# Designing a minibinder against an Alphaproteobacteria thioesterase

Target thioesterase: MTLNIKKAGLEMVERANSSEKQVFGSFYLSRLLGLNISFKNNKCFVAFNSIPTLFNPQGTLHGGIISTLMDISMGHLFEKEQLAGTTIELKTNFLLPIRTEKIICEGSYIKKGKTISVMEAKLYRNDKKLAAYSTSTWKVFEKN

Starting binder: SEEELDENNMIYVYDEDGDEVVALPYGKSIKDNPSPEARKVFLELVKKKGPNMTDEEFIDILFKAMEAQ

A model of the two together, with the target as the first chain:
């Protein structure tokens, strides 16, 4: 396990370093984590492979990583809308443990406001069970 | 800002009427992400389901595409 963690960590950094781009869909953190981001019907979907390199010491995917995926899935909705936004608050409920497995996180609007938007995200394990749920409030502004 | 989502970073899938069905980032990396195989599976399944695909069906397609990597 320890040796596999080091090799996987190096591969993550190599993937992240493969580009200088810092754009929606392809920024350093998204490449580091190996995220695949897609959109359907005003929802954003983030596909992610959970690996032991990102686990907490108890052997499940770190809650901070889970919350990062949720935030990314919601924040990408602004780019699809040609808007900009910044997180005011994010609350995540961790419902089921996530181990070495594939996961999909979907982000969507609860309330699309002109200056304040409220969003939610749902994270599913490969067995289709809901493993995490987030709500979030965002400050909205137009891109310059 | 649409240039930040140009064809170098996004792939758009359209139905026969020209309406956007899905969009996905297509990034360059040392390891393809998604791989050519995963991208092919994804596009074939999305086109087969068409624009009336449910969110649950789309999530299933995403999981199937990840299996092809």
């Amino acid at each position: 396990m320890t040796l596999n963690i080091k090799k996987a960590g190096l591969e993550m950094v190599e993937r992240a370093n493969s580009s200088e781009k810092q754009v929606f869909g392809s920024f350093y953190l998204s490449r580091l984590l190996g995220l695949n981001i897609s959109f359907k019907n005003n929802k954003c979907f983030v596909a992610f492979n959970s690996i032991p390199t990102l686990f907490n010491p108890q052997g499940t995917l770190h809650g901070g990583i889970i919350s990062t995926l949720m935030d990314i899935s919601m924040g990408h909705l602004f780019e699809k809308e040609q808007l900009a936004g910044t997180t005011i608050e994010l609350k995540t409920n961790f419902l089921l443990p996530i181990r070495t497995e594939k996961i999909i996180c979907e982000g969507s609007y609860i309330k699309k406001g002109k200056t304040i938007s409220v969003m939610e995200a749902k994270l599913y394990r490969n067995d289709k069970k809901l493993a995490a749920y987030s709500t979030s409030t965002w400050k909205v502004f137009e891109k310059n | 800002s649409e240039e930040e989502l140009d064809e170098n970073n996004m792939i758009y899938v359209y139905d026969e009427d020209g309406d956007e069905v899905v969009a996905l980032p297509y990034g360059k990396s040392i390891k393809d992400n998604p791989s050519p195989e995963a991208r092919k599976v994804f596009l074939e399944l999305v086109k087969k389901k068409g624009p009336n695909m449910t969110d649950e069906e789309f999530i299933d397609i995403l999981f199937k595409a990840m299996e092809a990597q």

All structures and binding effects here are computed, not measured.

## Step 1

Is the variant with N to G at position 9, I to F at position 59 and M to E at position 66 an improvement over the starting binder?

Prediction: No, it binds less well, so the starting binder remains the working design. Originally, loop residue N9 hydrogen-bonds to target K21. On the binder's second helix, I59 rests against target F45, I104 and Y124, and M66 against A47, F48, N49 and K102. The variant cannot be placed reliably, and no single mutation can be blamed.

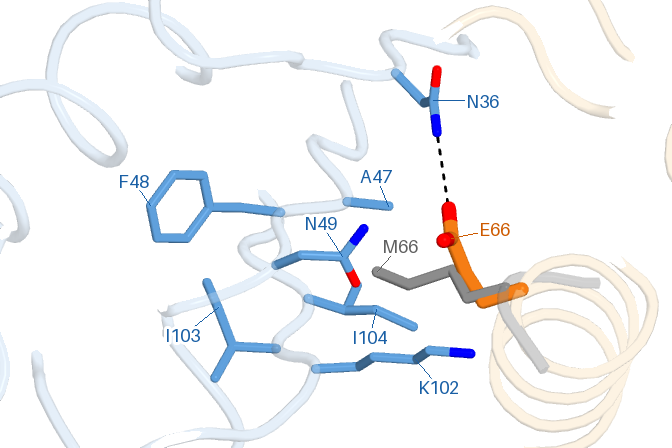
M to E at position 66 near target A47, F48 and K102, with the old side chain gray, the new one orange and target residues blue. Throughout, dashed lines are the polar contacts of just the one model drawn; the discussion ignores those that don't recur across predictions.

## Step 2

Is binding gained or reduced with K to M at position 31, P to Y at position 34 and I to R at position 59?

Prediction: Gained, and all three are carried forward. R59 keeps isoleucine's packing against target F45, I104 and Y124 and adds a salt bridge to E106. Arginine's long stem and charged tip plausibly suit a hydrophobic patch with an acidic edge. Binder position 31 makes no lasting contact either way, and Y34 touches target N36 as proline did. The binder also shifts, so the credit cannot be divided.

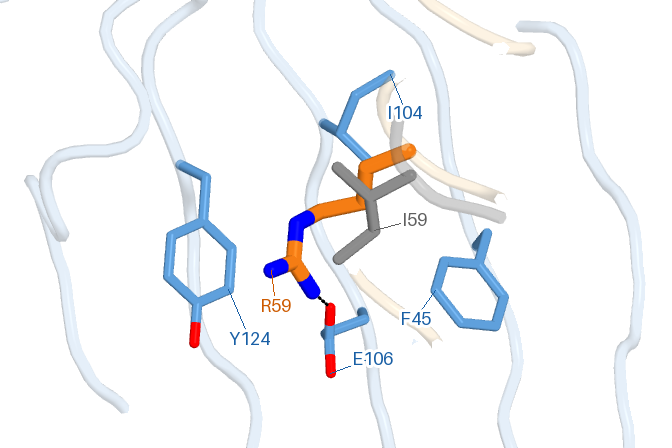
I to R at position 59, with target F45, I104, E106 and Y124.

## Step 3

Do L to W at position 24 and F to Q at position 63 make the binder bind better?

Prediction: No, it binds far worse, and both are dropped. Binder strand residue L24 lay against target S38, while F63 on the second helix covered K102, I103, I104, R125 and N126. No dependable pose emerges. Tryptophan may crowd its site, or polar glutamine may replace the ring poorly.

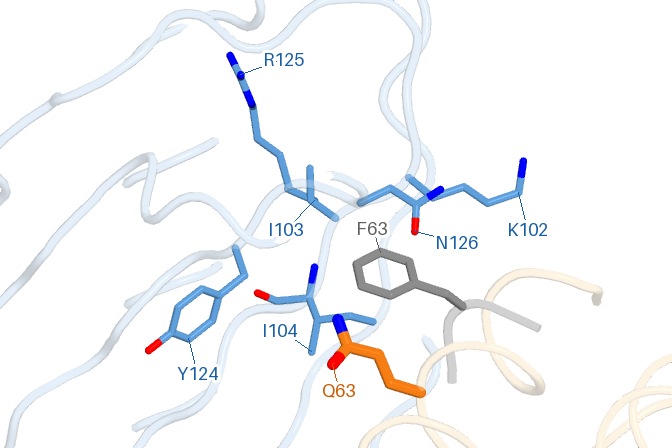
F to Q at position 63, overlaid on the earlier pose near target K102, I103 and I104.

## Step 4

What is the net effect on binding of A to E at position 23?

Prediction: A net gain, and E23 joins the working design. The backbone of this binder strand residue had hydrogen-bonded to target F39, yet glutamate has no steady partner. Instead the binder repositions: its D17 meets target K21, D19 forms a salt bridge with that lysine, and Y26 leans on K40. The benefit probably comes from the new placement, though the contacts do not explain why it moves.

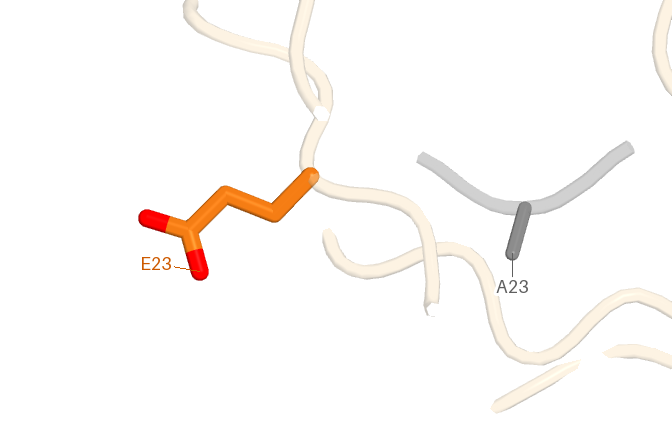
A to E at position 23, with the old binder overlaid on the new pose and no target residue near enough to draw.

## Step 5

Is there any binding penalty from E to D at position 56, F to N at position 63 and Q to R at position 69?

Prediction: Yes, a large one, so none is kept. Binder E56 had a salt bridge to target K128, F63 covered the patch around I104, and terminal Q69 only grazed N36. The variant's position is uncertain. As in step 3, a polar replacement for F63 is a suspect, but shortening E56 could also matter.

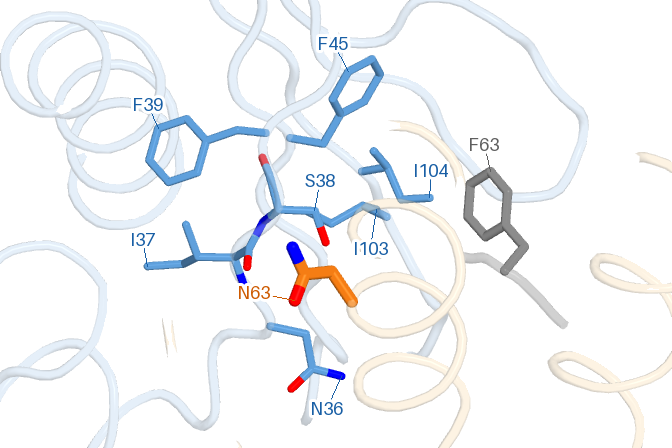
F to N at position 63, overlaid on the earlier pose, with target residues including F45, I103 and I104.

## Step 6

Would R to Y at position 59, M to F at position 66 and Q to S at position 69 compromise the binder's hold?

Prediction: Yes, severely, and the working design stands. Tyrosine removes the charge that paired binder R59 with target E106. Phenylalanine puts a rigid ring where flexible M66 fitted against target A47, F48, K102 and I104, while Q69 had little contact to lose. Either new ring might fit badly, but no trustworthy pose is available to tell.

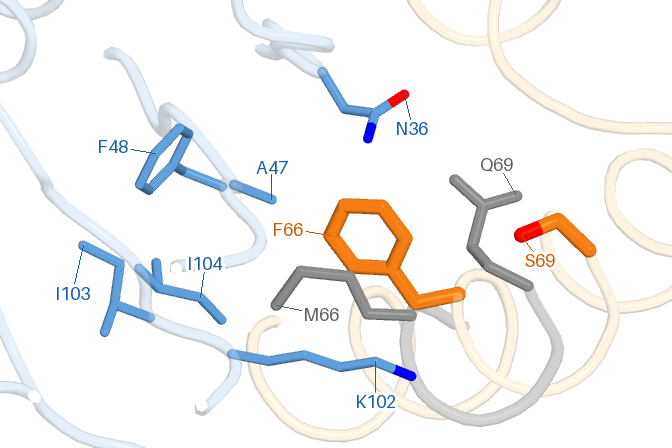
M to F at position 66 and Q to S at position 69, near target N36, A47, F48 and K102.

## Step 7

Is the variant with V to G at position 13 and S to T at position 29 an improvement?

Prediction: Yes, and both are retained. On the binder's third strand, T29 preserves serine's hydrogen bond to target S38 and now packs against it too. Threonine adds a methyl group and generally suits strands, which may help. Binder position 13 has no steady target contact before or after, but an indirect contribution remains possible.

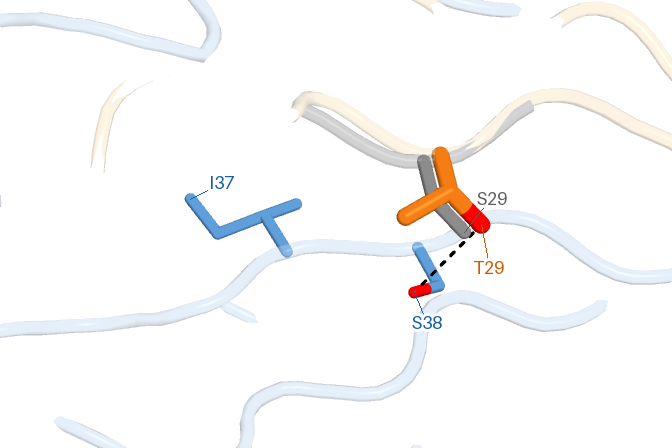
S to T at position 29, beside target I37 and S38.

## Step 8

Is binding gained or reduced with D to S at position 15 and F to E at position 63?

Prediction: Greatly reduced, so both are discarded. Serine removes a negative charge from the binder's first strand near target E79, which should be harmless electrostatically. Glutamate replaces the ring that lay over target I103 and I104. With no credible pose, the loss of hydrophobic packing is only an inference, though it fits steps 3 and 5.

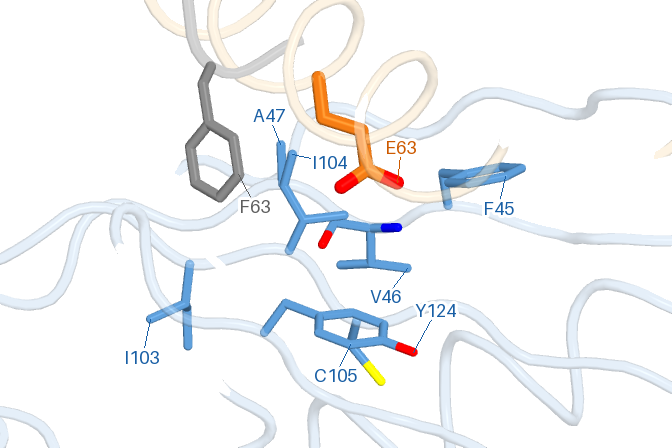
F to E at position 63, overlaid on the earlier pose near target F45, I103, I104 and Y124.

## Step 9

Does L to F at position 62 make the binder bind better?

Prediction: No, it binds worse, and leucine stays. From the second helix, L62 nestles against target F45 and I104. Phenylalanine keeps I104 and reaches S38 and A47 but leaves F45, and binder E16 loses a hydrogen bond to target Q82. The larger ring may disturb the fit.

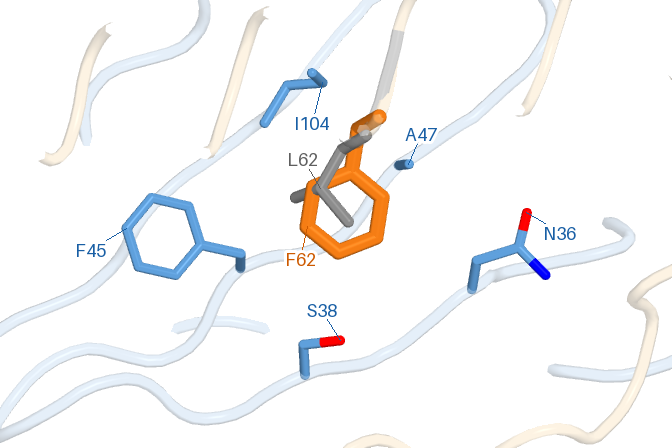
L to F at position 62, among target S38, F45, A47 and I104.

## Step 10

What is the net effect on binding of Y to V at position 34 and D to T at position 55?

Prediction: A net loss, and neither is adopted. Binder V34 still touches target N36. On the second helix, T55 keeps contact with target F45 but gives up aspartate's salt bridges to K40 and K43. Losing them may outweigh removing a negative charge near E106, although valine could contribute.

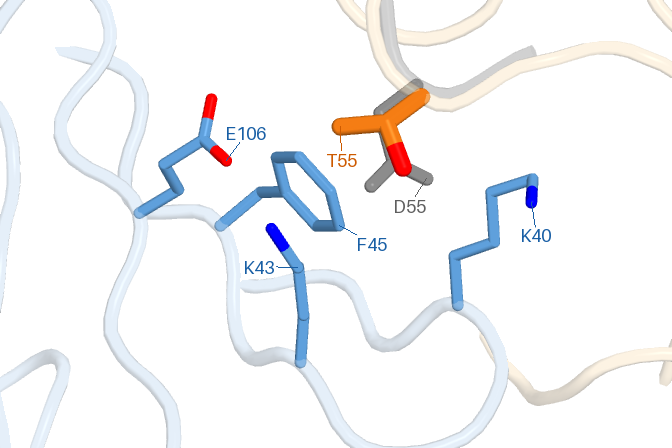
D to T at position 55, with target K40, K43, F45 and E106.

## Step 11

Is there any binding penalty from I to N at position 30 and D to E at position 32?

Prediction: Little or none, and no bonus, so the working design is unchanged. Binder N30 retains the strand's backbone pairing with target I37, trading packing on G25 and I37 for a hydrogen bond to G25's backbone. In the adjoining loop, E32 loses aspartate's salt bridge to target K21, keeps S26 and reaches R31. These exchanges may cancel.

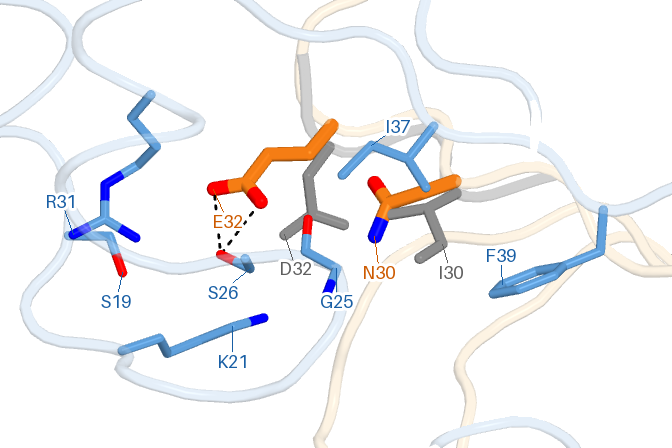
I to N at position 30 and D to E at position 32, near target K21, G25, S26, R31 and I37.

## Step 12

Would N to Q at position 33 and L to F at position 62 compromise the binder's hold?

Prediction: Yes, it weakens, and both are set aside. Binder loop residue N33 hydrogen-bonded to the backbone of target S30 and L35. The longer glutamine instead rests on L35 and bonds to N36 through its own backbone. Binder F62 adds target S38 and A47 while keeping F45 and I104. Since F62 was unfavorable alone, glutamine need not be responsible.

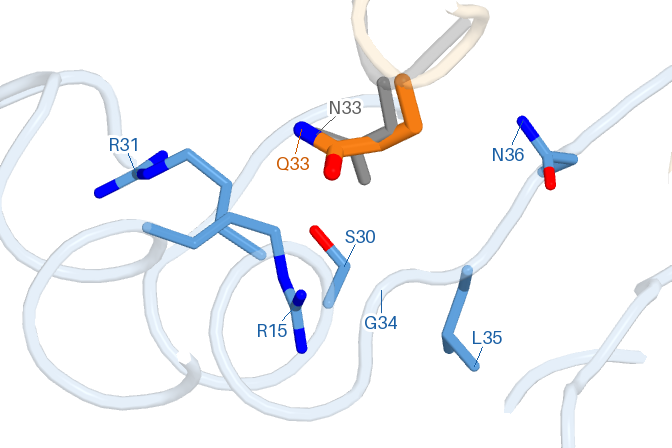
N to Q at position 33, near target S30, L35 and N36.

## Step 13

Is the variant with M to P at position 53 and M to E at position 66 an improvement?

Prediction: Yes, and the working design takes both. Just before the second helix, P53 keeps the backbone hydrogen bond to target K40 and adds packing there, perhaps also stiffening the loop. Binder E66 gives up target F48 and I104, keeps A47 and K102, and hydrogen-bonds to N36. Neither mutation is isolated, but E66, also present in step 1, is evidently acceptable in this setting.

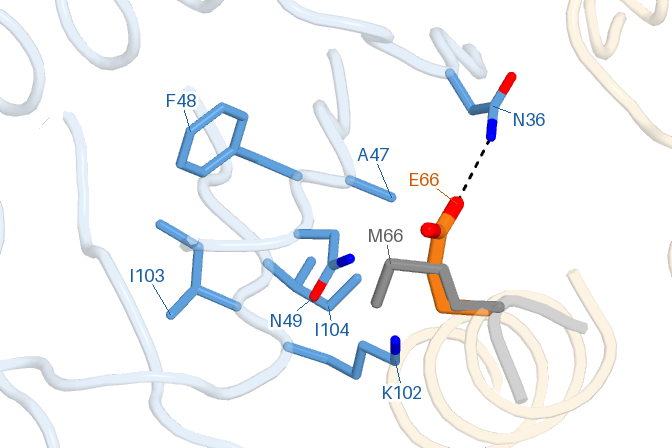
M to E at position 66, with target N36, A47 and K102.

## Step 14

Is binding gained or reduced with D to L at position 17, E to K at position 56 and R to E at position 59?

Prediction: Sharply reduced, and all are rejected. Binder loop residue D17 touched target V23, near E79. Binder E56 and R59 formed salt bridges with target K128 and E106, respectively, and reversing their charges would set like against like. Repulsion is plausible, but the variant's placement is too uncertain to confirm it.

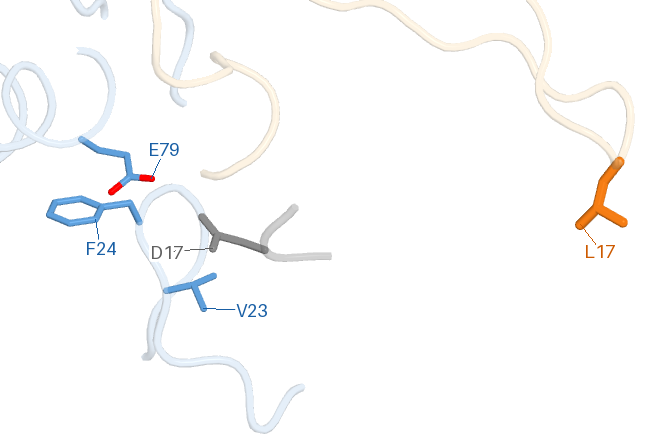
D to L at position 17, overlaid on the earlier pose near target V23, F24 and E79.

## Step 15

Do D to L at position 55 and R to I at position 59 make the binder bind better?

Prediction: No, it binds worse, so D55 and R59 remain. Binder L55 still packs against target K43 and F45, but the salt bridges to K40 and K43 disappear. Binder I59 touches only F45, losing I104, Y124 and the bridge to E106. Hydrophobic side chains alone seem a poor match for this patch's charged rim.

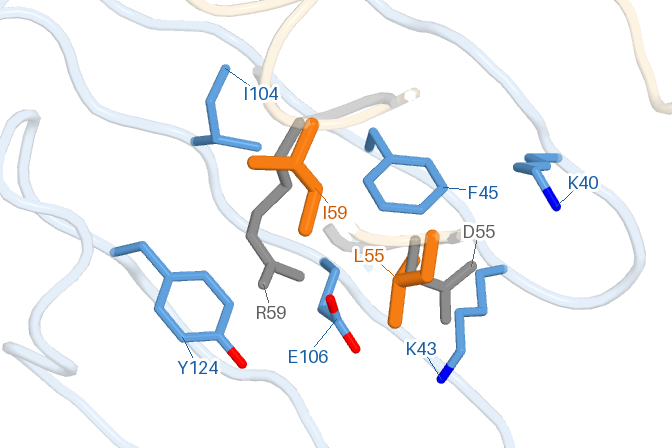
D to L at position 55 and R to I at position 59, with target K40, K43, F45 and E106.

## Step 16

What is the net effect on binding of F to L at position 63?

Prediction: Essentially none, and F63 is kept. Leucine still covers target K102, I103 and I104, though it no longer reaches Y124, R125 or N126. Elsewhere, binder D32 regains contact with target S26. Alongside the polar replacements, this suggests that hydrophobic character matters more here than an aromatic ring.

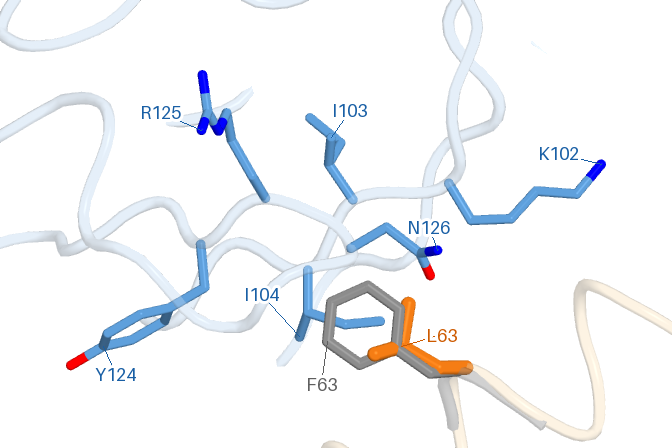
F to L at position 63, with target K102, I103, I104, Y124, R125 and N126.

## Step 17

Is there any binding penalty from G to I at position 27?

Prediction: Yes, and glycine stays. On the binder's third strand, G27 only brushes target F39. Isoleucine presses against target K40, while binder Y26 moves from K40 to N41. The branched side chain may displace its neighbor or strain a backbone shape that glycine allows.

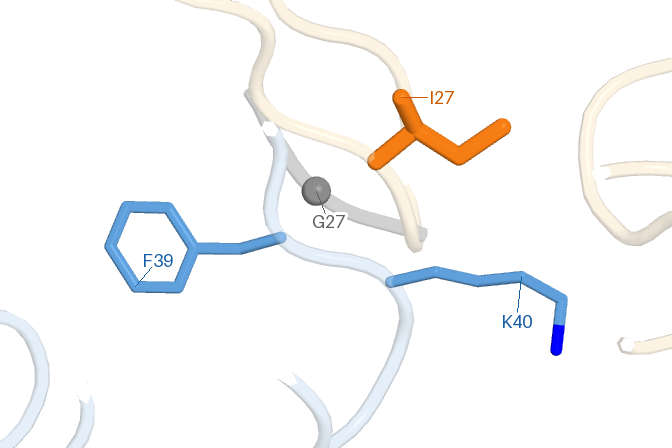
G to I at position 27, beside target F39 and K40.

## Step 18

Would D to W at position 55 compromise the binder's hold?

Prediction: Yes, drastically, so D55 is retained. No reliable complex is modelled. Tryptophan cannot make aspartate's salt bridges to target K40 and K43, a loss shared with threonine and leucine, and its bulk may add crowding near F45.

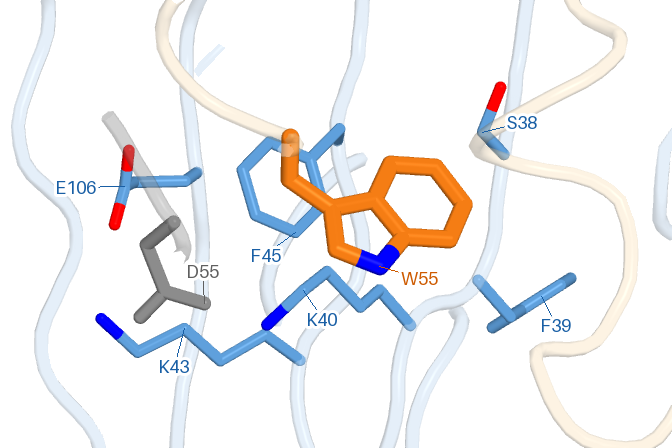
D to W at position 55, overlaid on the earlier pose near target K40, K43 and F45.

## What the predictions favor

The best design comes from step 13 and also carries the mutations of steps 2, 4 and 7. It is predicted to bind far better than the starting binder, with a confidently modelled interface.

Final binder: SEEELDENNMIYGYDEDGDEVVELPYGKTIMDNYSPEARKVFLELVKKKGPNPTDEEFRDILFKAEEAQ

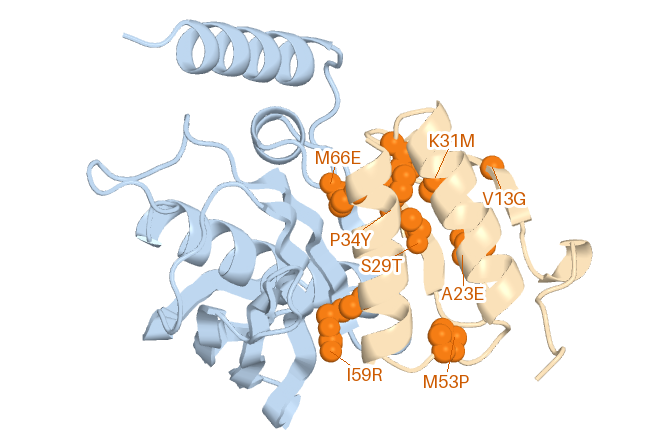
The final complex, with the target pale blue, the binder pale orange and the side chains that differ from the start as orange spheres.

The predictions favor a binder strand paired with the target's strand, joining the backbones of binder K28 and I30 to target F39 and I37. Beside this pairing, threonine suits binder position 29 and glycine position 27. Acidic binder residues 19 and 32 meet target K21.

The binder's second helix covers the hydrophobic patch around target F45 and I104 with F58, L62 and either phenylalanine or leucine at position 63. Around that patch, the predictions favor complementary charges: binder D55 for target K40 and K43, R59 for E106, and E56 and D60 for K128. Binder P53 against target K40 and E66 bonding to N36 are favored as a pair.

The clearest substitutions to avoid, each predicted to weaken binding alone, are isoleucine at binder position 27, tryptophan at 55 and phenylalanine at 62. Combined mutations also argue, less directly, against polar residues at 63 and against removing or reversing the helix's paired charges.